# Mutating an antibody against ribosomal protein uL30

The surface this antibody Fv covers on uL30, a protein of the bacterial large ribosomal subunit, is largely helical. It mixes small and hydrophobic side chains with a few charged ones, and takes in a short piece of strand and some loops. All structures and outcomes described here come from computation, and none has been measured.

Target sequence: MPKKKTKEKSLVVTWKRSAIGRKEDQKATIAALGLRRLNQTVVVPDNEVTQGMIKKVEHLVEVTNG

Starting design: VH: EVQLVQSGAEVKKPGSSVKVSCKASGGTFQAFNISWVRQAPGQGLEWMGVIILVLGTTNYAQKFQGRVTITADESTSTAYMELSSLRSEDTAVYYCARYLVVHGGFDYWGQGTLVTVSS VL: NFMLTQPHSVSESPGKTVTISCTRSSGSIDSSHVQWYQQRPGSAPTTVIYEGDKRPSGVPDRFSGSIDSSSNSASLTISGLKTEDEADYYCQSQDWSLNQAVFGGGTKLTVL

Co-folded model of the target and the binder:
Amino acid sequence: MPKKKTKEKSLVVTWKRSAIGRKEDQKATIAALGLRRLNQTVVVPDNEVTQGMIKKVEHLVEVTNG
Amino acid sequence: EVQLVQSGAEVKKPGSSVKVSCKASGGTFQAFNISWVRQAPGQGLEWMGVIILVLGTTNYAQKFQGRVTITADESTSTAYMELSSLRSEDTAVYYCARYLVVHGGFDYWGQGTLVTVSS
Amino acid sequence: NFMLTQPHSVSESPGKTVTISCTRSSGSIDSSHVQWYQQRPGSAPTTVIYEGDKRPSGVPDRFSGSIDSSSNSASLTISGLKTEDEADYYCQSQDWSLNQAVFGGGTKLTVL
């Protein structure tokens, strides 16, 4: 259980490889993460939802801890 | 432009179920996350649950766990919320809204569906 | 889990400025982004502030948001009040431990 008094953990996600030619669920997952163009970085919370999304596109993105 | 259009008002008896639809347009539906939020007359907004379409997963507020089911049909770009074992306290306007993981908030809302539960 | 507390109502005259507070009961206000929604009578909510201080396209710049970590609160400020600003305003934040949205109780703004 995350600590309620501290800043929630986040993940820094960068879109590195094009989704052109990829399955529609991978394209949709990139969009769901808020990534609109290559080399864009977004900050998302580190939770089961975002981890699941990242796993679907792990070959297209780079992830670091926020 | 993203639009969320909901089904029409319903009148239900206690103990029955209601299923409200939310048809999305103006985007890639599979990329949407759809939350349901209700508002009893004269009251504030109450979050009910969400469906994360790319994962096929749902999360429900504990108050509604066991009574609410959120589903989606990708072929019709429509999300659904079904609430069972209705009580008079469930009388409310039910909204669908698009949930954005990046913000943790809702950028587009449906017009609302009034569900009235009365004997 | 936490609550977001807003004043029940506020009022102010056209042309003036009003500030609506949103205080988080436990954990830090900085733990997740704060959104503000406007709801006019009979209408669905619409976003006026996201990520604490950002405006969606089409929202006038007289709407602004801020975060005060020391008081563990967010604020919505509306300057140059217009009668059309009369509405209910809700703050909202995510509880990431439960993956649930938390709404404030709402504030009725009256423009007199």
């Amino acid at each position: 259980m995350p600590k309620k008094k501290t800043k929630e953990k986040s993940l820094v996600v960068t879109w590195k490889r094009s989704a052109i030619g990829r399955k529609e669920d991978q394209k949709a997952t990139i969009a769901a993460l808020g990534l609109r163009r290559l080399n864009q970085t977004v900050v998302v919370p580190d939770n089961e939802v975002t981890q699941g999304m990242i796993k679907k596109v792990e070959h297209l993105v780079e992830v670091t801890n926020g | 432009e993203v639009q969320l259009v909901q089904s029409g008002a319903e009148v239900k008896k206690p103990g029955s179920s209601v299923k409200v639809s939310c048809k999305a347009s103006g985007g890639t539906f599979q990329a949407f996350n759809i939350s349901w939020v209700r508002q009893a007359p004269g009251q504030g907004l109450e979050w009910m649950g969400v469906i994360i379409l790319v994962l096929g997963t749902t999360n429900y507020a504990q108050k509604f766990q066991g009574r609410v089911t959120i589903t989606a049909d990708e072929s019709t770009s429509t999300a659904y919320m079904e609430l069972s074992s209705l009580r008079s306290e469930d009388t409310a306007v039910y909204y669908c809204a698009r949930y954005l993981v990046v913000h943790g908030g809702f950028d587009y809302w449906g017009q609302g569906t009034l569900v009235t539960v009365s004997s | 889990n936490f609550m977001l507390t807003q004043p029940h109502s506020v009022s102010e005259s056209p042309g003036k400025t009003v500030t609506i507070s949103c205080t988080r009961s436990s954990g830090s206000i900085d733990s997740s982004h704060v959104q503000w929604y406007q709801q006019r009578p009979g209408s669905a909510p619409t976003t006026v502030i996201y990520e604490g201080d950002k405006r969606p396209s089409g929202v006038p710049d007289r709407f602004s948001g801020s975060i005060d970590s020391s008081s563990n609160s967010a604020s919505l400020t509306i300057s140059g009040l217009k009668t059309e600003d009369e509405a209910d305003y809700y703050c909202q934040s995510q509880d990431w431990s439960l993956n649930q949205a938390v709404f404030g109780g709402g504030t009725k703004l009256t423009v007199l």

Antibody residues carry the prefix H: (heavy chain) or L: (light chain), and target residues have no prefix. Numbering is sequential along each chain. Each variant is made from the best design so far and compared with it.

## 1. H:L55N

What happens when asparagine replaces this CDR-H2 leucine? The starting design cannot be placed reliably on the target, so the leucine's contacts are unknown.

Result: The variant comes out behind in the prediction. Its placement is also uncertain, leaving no contacts to explain why.

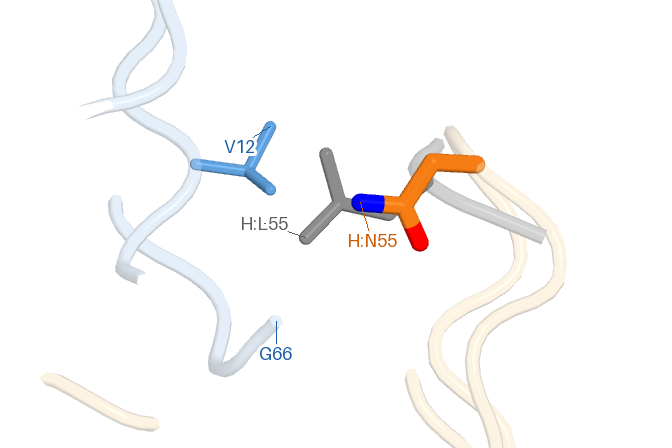
H:L55N near target V12 and G66, with the old binder laid onto the new pose (old side chain gray, new one orange, target residues blue). The close-ups each come from a single predicted structure, whose polar contacts are dashed; some don't hold up in repeat predictions, and the text doesn't count them.

## 2. L:S31D

How does a negative charge fare in CDR-L1, in place of a serine with no known contacts?

Result: The prediction puts it behind the starting design. The binding geometry remains unresolved, and so does the cause.

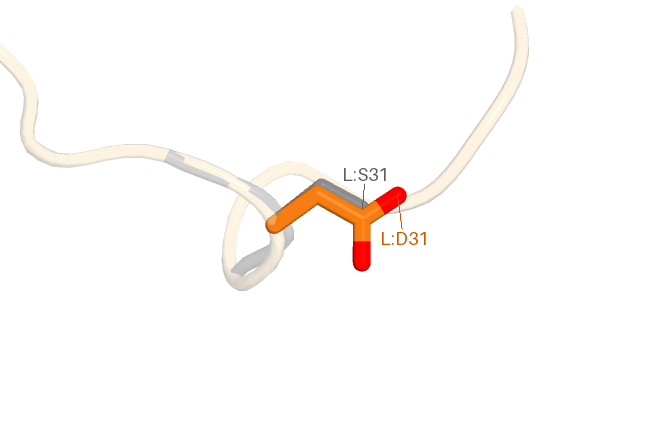
L:S31D, with the old binder laid onto the new pose and no target residue near enough to draw.

## 3. H:V54H and L:D30E

What if a CDR-H2 valine becomes histidine while a CDR-L1 aspartate lengthens to glutamate? Neither original residue has established contacts.

Result: The pair comes out behind in the prediction. There is still no dependable pose, and the two effects cannot be separated.

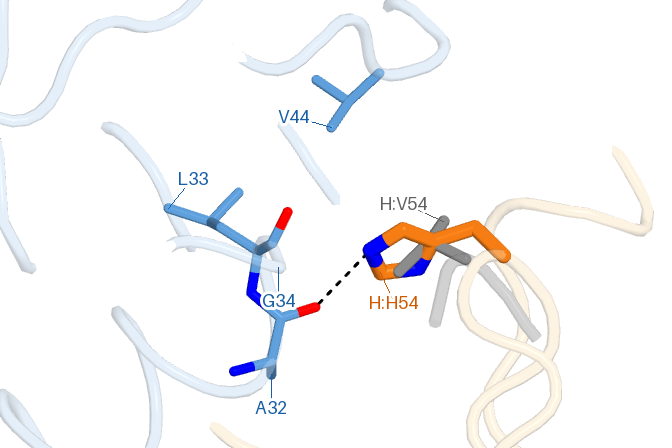
H:V54H near target A32, L33, G34 and V44, with the old binder laid onto the new pose.

## 4. H:N33L and H:V54E

What comes of making a CDR-H1 asparagine hydrophobic and the CDR-H2 valine acidic? Their original partners, if any, are unknown.

Result: This variant falls behind in the prediction, and the starting design stays. Without a trustworthy pose, no structural reason can be given.

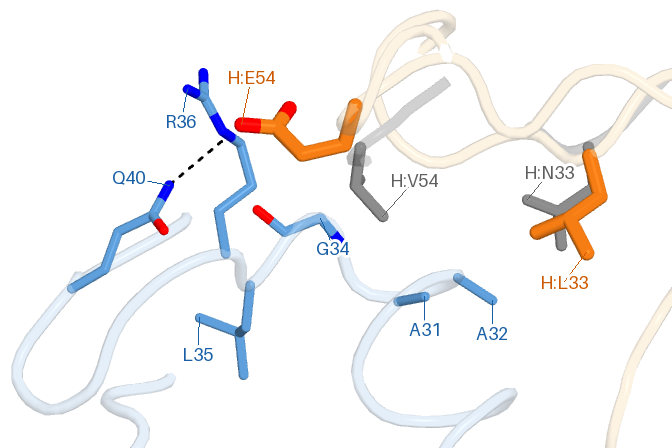
H:N33L and H:V54E near target A31, A32, G34, L35, R36 and Q40, with the old binder laid onto the new pose.

## 5. L:W96S

How does the design respond when a bulky CDR-L3 tryptophan, its contacts unknown, shrinks to serine?

Result: It comes out far ahead in the prediction, and L:W96S is carried forward. The antibody now has a well-defined pose, with L:S96 against E8. The tryptophan may have been too large to let the loop settle there.

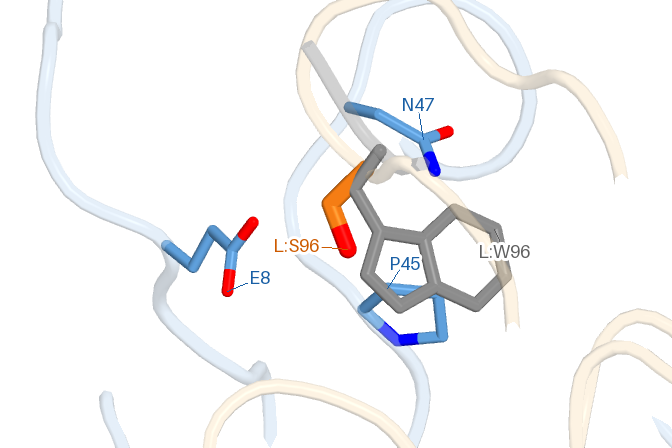
L:W96S with target E8, P45 and N47.

## 6. H:V102S

In CDR-H3, H:V102 grazes L33, G34, V43 and V44. What does serine do in its place?

Result: The variant lands behind the best design so far in the prediction. Serine still brushes L33, V43 and V44, and L:S96 gains a hydrogen bond to E8. These nonpolar neighbors probably suit valine better than a hydroxyl group, even with such light contact.

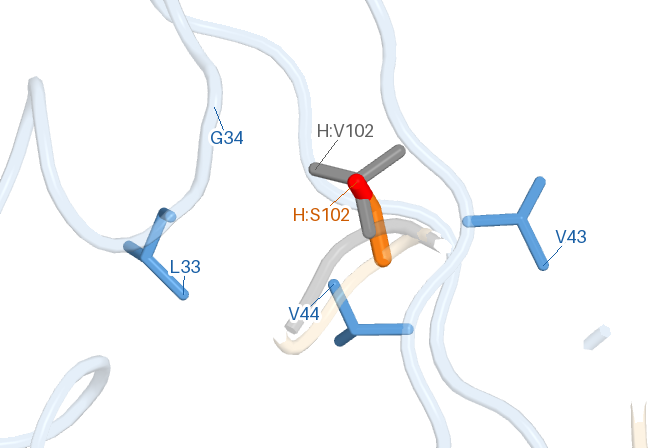
H:V102S with target L33, G34, V43 and V44.

## 7. H:N33M and L:S96K

H:N33 only just reaches M53, and L:S96 rests against E8. What follows when they become methionine and lysine?

Result: Together they come out behind in the prediction. H:M33 packs against M53, and L:K96 forms a salt bridge with E8. Nearby, L:D30 gains contact with K7, while L:S31 loses its packing against E8. The new interactions look favorable, so the contacts do not readily explain the outcome.

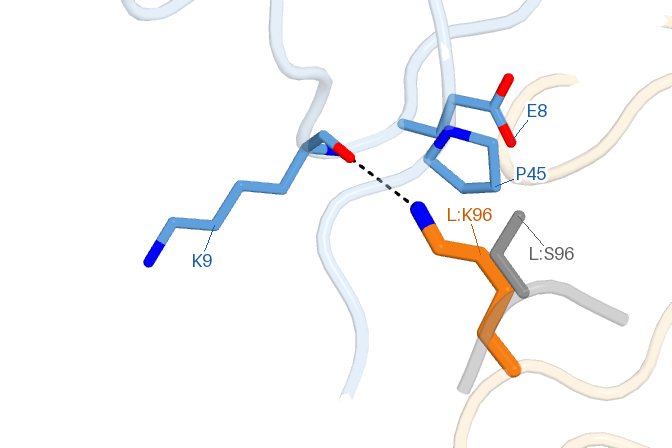
L:S96K with target E8, K9 and P45.

## 8. H:L55M

H:L55 lies against V49, G52 and M53 on a target helix. How does unbranched methionine compare?

Result: It comes out far behind in the prediction. Methionine keeps G52 and M53 but trades V49 for K56, and L:S96 gains a hydrogen bond to E8. Leucine's shape may fit the surface beside V49 better than a longer, more flexible chain does.

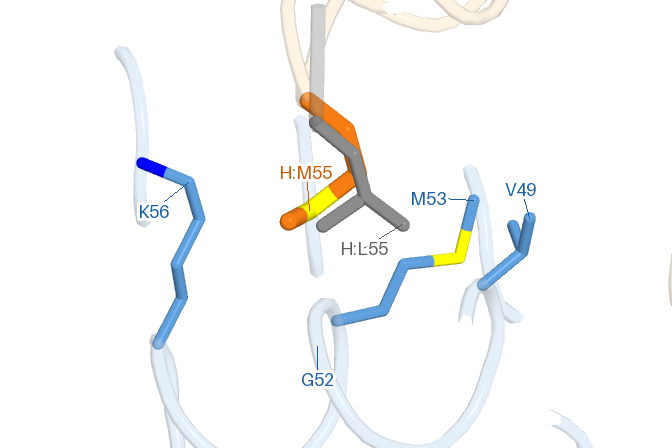
H:L55M with target V49, G52, M53 and K56.

## 9. H:V101D and L:S32N

H:V101 in CDR-H3 sits on T50 and M53, while L:S32 lightly touches E8. What is the effect of aspartate and asparagine at these positions?

Result: The prediction places the variant far behind, and its pose is no longer reliable. Burying a charge against M53 is a plausible cause, though L:S32N may contribute.

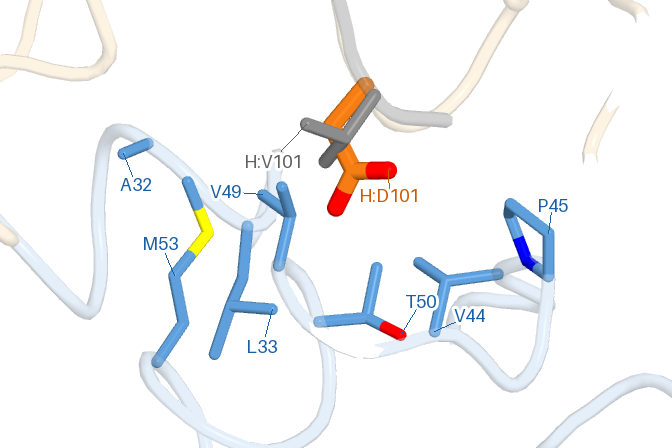
H:V101D laid onto the earlier design's pose, among target residues including V49, T50 and M53.

## 10. H:V54L

H:V54 nestles among A28, T29, A32 and M53, and its backbone hydrogen-bonds to K56. What difference does leucine's extra carbon make?

Result: Leucine comes out far behind in the prediction, with no dependable placement on the target. Both residues are hydrophobic, which suggests that this site is selective about size and shape.

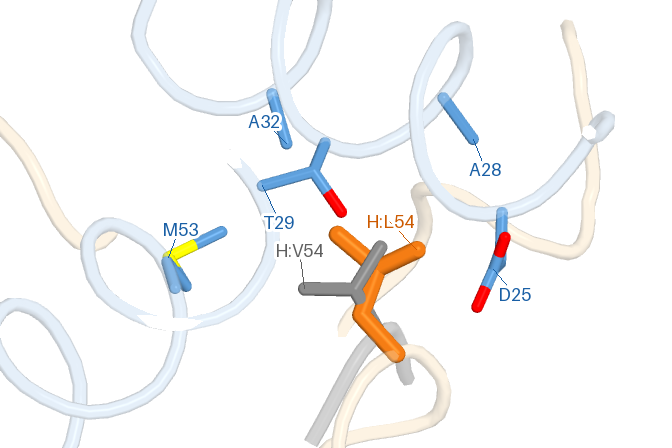
H:V54L with target D25, A28, T29, A32 and M53.

## 11. H:V101M

What if the valine against T50 and M53 grows into methionine?

Result: The variant ends up far behind in the prediction, although methionine keeps both partners and adds P45 and V49. Touching more residues need not mean fitting better. A compact nonpolar side chain may let CDR-H3 sit against the target with less strain.

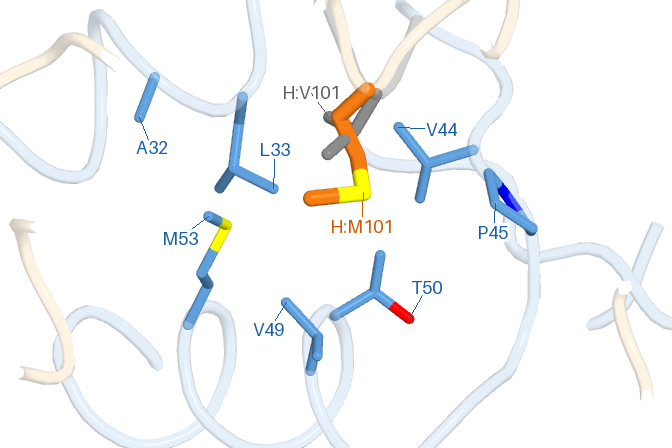
H:V101M among target residues including P45, V49, T50 and M53.

## 12. H:I52T

H:I52 in CDR-H2 presses against V49. How does threonine, similarly branched but smaller and polar, perform here?

Result: It falls far behind in the prediction, and the pose becomes uncertain. The hydrophobic contact with V49 probably helps anchor the loop, and isoleucine may also support the loop's own shape.

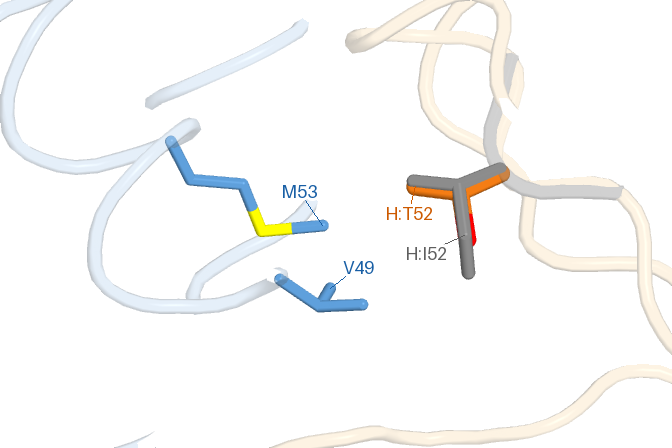
H:I52T laid onto the earlier design's pose, with target V49 and M53.

## 13. H:H103T

H:H103 in CDR-H3 makes no consistent contact with the target. Does changing it to threonine matter?

Result: The variant comes out ahead in the prediction, so H:H103T joins L:W96S in the best design so far. Threonine has no lasting target contact either. The contacts leave the gain unexplained, though an effect on loop conformation is possible.

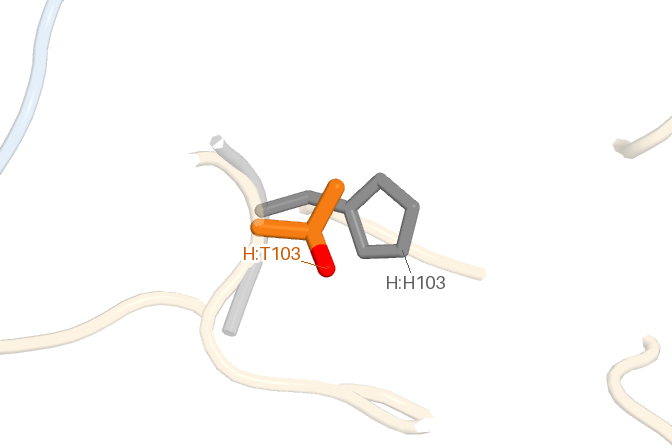
H:H103T, with no target residue near enough to draw.

## 14. L:G27Q and L:D30Y

In CDR-L1, L:G27 skims K5 and L:D30 has no regular partner on the target. What do glutamine and tyrosine change?

Result: The pair comes out ahead in the prediction, and both mutations are kept. L:Y30 packs against T6 and K7, and its backbone hydrogen-bonds to the backbone of K7 and E8. L:Q27 makes no persistent contact. Elsewhere, H:L55 loses its packing against M53, L:S31 its packing against E8, and L:S32 a hydrogen bond to E8. The tyrosine's hold on this target loop may outweigh those losses, but neither mutation is tested alone.

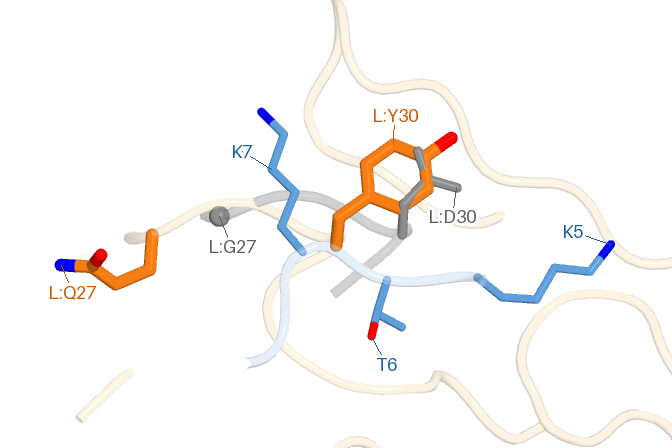
L:G27Q and L:D30Y with target K5, T6 and K7.

## 15. H:L55I

H:L55 now rests on V49, G52 and K56. What happens with isoleucine, which has the same atoms but branches nearer the backbone?

Result: The prediction leaves this variant far behind. Isoleucine keeps those partners and adds M53, but H:V101 no longer packs against T50. The altered branching may shift how the heavy chain sits on the helix.

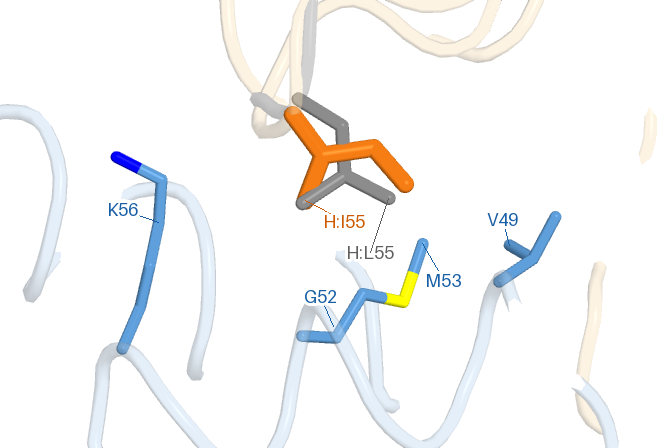
H:L55I with target V49, G52, M53 and K56.

## 16. H:V54N

How does polar asparagine fare in place of the valine surrounded by A28, T29, A32 and M53?

Result: It comes out far behind in the prediction. Asparagine retains A28, T29 and M53, hydrogen-bonds to T29 and makes a backbone hydrogen bond to K56, while H:L55 regains M53. However, both H:N54 and H:A31 lack the earlier packing against A32. The hydrogen bonds probably cannot repay that loss and the cost of burying an amide.

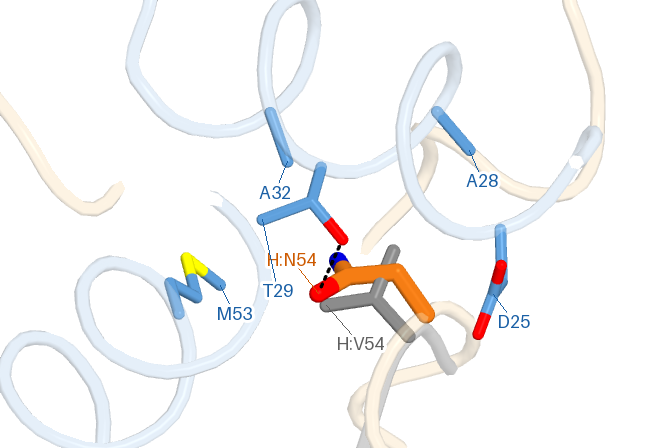
H:V54N with target D25, A28, T29, A32 and M53.

## 17. L:N99F

L:N99 in CDR-L3 makes glancing contact with N47 and V49. What does an aromatic ring do here?

Result: Phenylalanine comes out behind in the prediction, despite packing more fully against both residues. The contacts alone do not account for this.

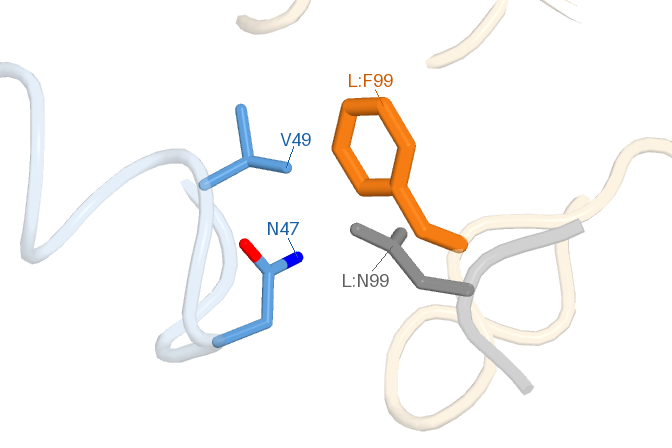
L:N99F with target N47 and V49.

## 18. H:V54F and L:S31K

H:V54 contacts A28, T29, A32 and M53, while L:S31 just brushes E8. How do phenylalanine and lysine fare together?

Result: They come out far behind in the prediction, and the antibody can no longer be placed with confidence. Crowding by the ring would be consistent with H:V54L, although the lysine's share is unknown.

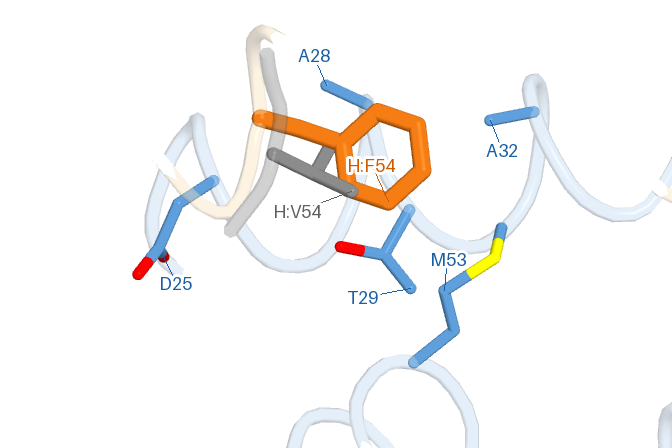
H:V54F with target D25, A28, T29, A32 and M53.

## Which design is best overall?

Variant 14, carrying L:W96S, H:H103T, L:G27Q and L:D30Y, is the best of the series. It comes out far ahead of the starting design in the prediction, and its interface is modelled with confidence.

Final design: VH: EVQLVQSGAEVKKPGSSVKVSCKASGGTFQAFNISWVRQAPGQGLEWMGVIILVLGTTNYAQKFQGRVTITADESTSTAYMELSSLRSEDTAVYYCARYLVVTGGFDYWGQGTLVTVSS VL: NFMLTQPHSVSESPGKTVTISCTRSSQSIYSSHVQWYQQRPGSAPTTVIYEGDKRPSGVPDRFSGSIDSSSNSASLTISGLKTEDEADYYCQSQDSSLNQAVFGGGTKLTVL

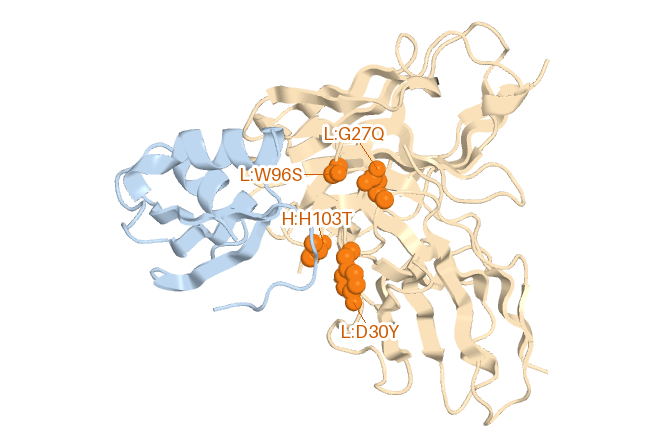
The whole final complex, with the target pale blue, the binder pale orange and side chains that differ from the start as orange spheres.

## What does this target want from a binder?

The predictions favor closely fitted aliphatic side chains against the target's helices. H:V54 sits among A28, T29, A32 and M53, H:I52 meets V49, H:L55 covers V49, G52 and K56, and H:V101 rests on T50 and M53. H:Q30 and H:A31 extend this patch across D25, A28, A31 and A32, though neither is varied here.

On the light chain, the predictions favor a small residue, L:S96, beside E8. They also favor L:Y30, introduced together with L:Q27, which lies along T6 and K7 and pairs with the target's backbone, while L:H33 adds contact with T6. In CDR-H3, H:T103 is preferred to histidine without steadily touching the target.

The changes to avoid are tryptophan in place of L:S96, a polar replacement for H:V102, and larger, more polar or differently branched side chains in the hydrophobic core. An added salt bridge, hydrogen bond or packing contact does not by itself improve predicted binding, which appears to depend more on keeping that core's fit.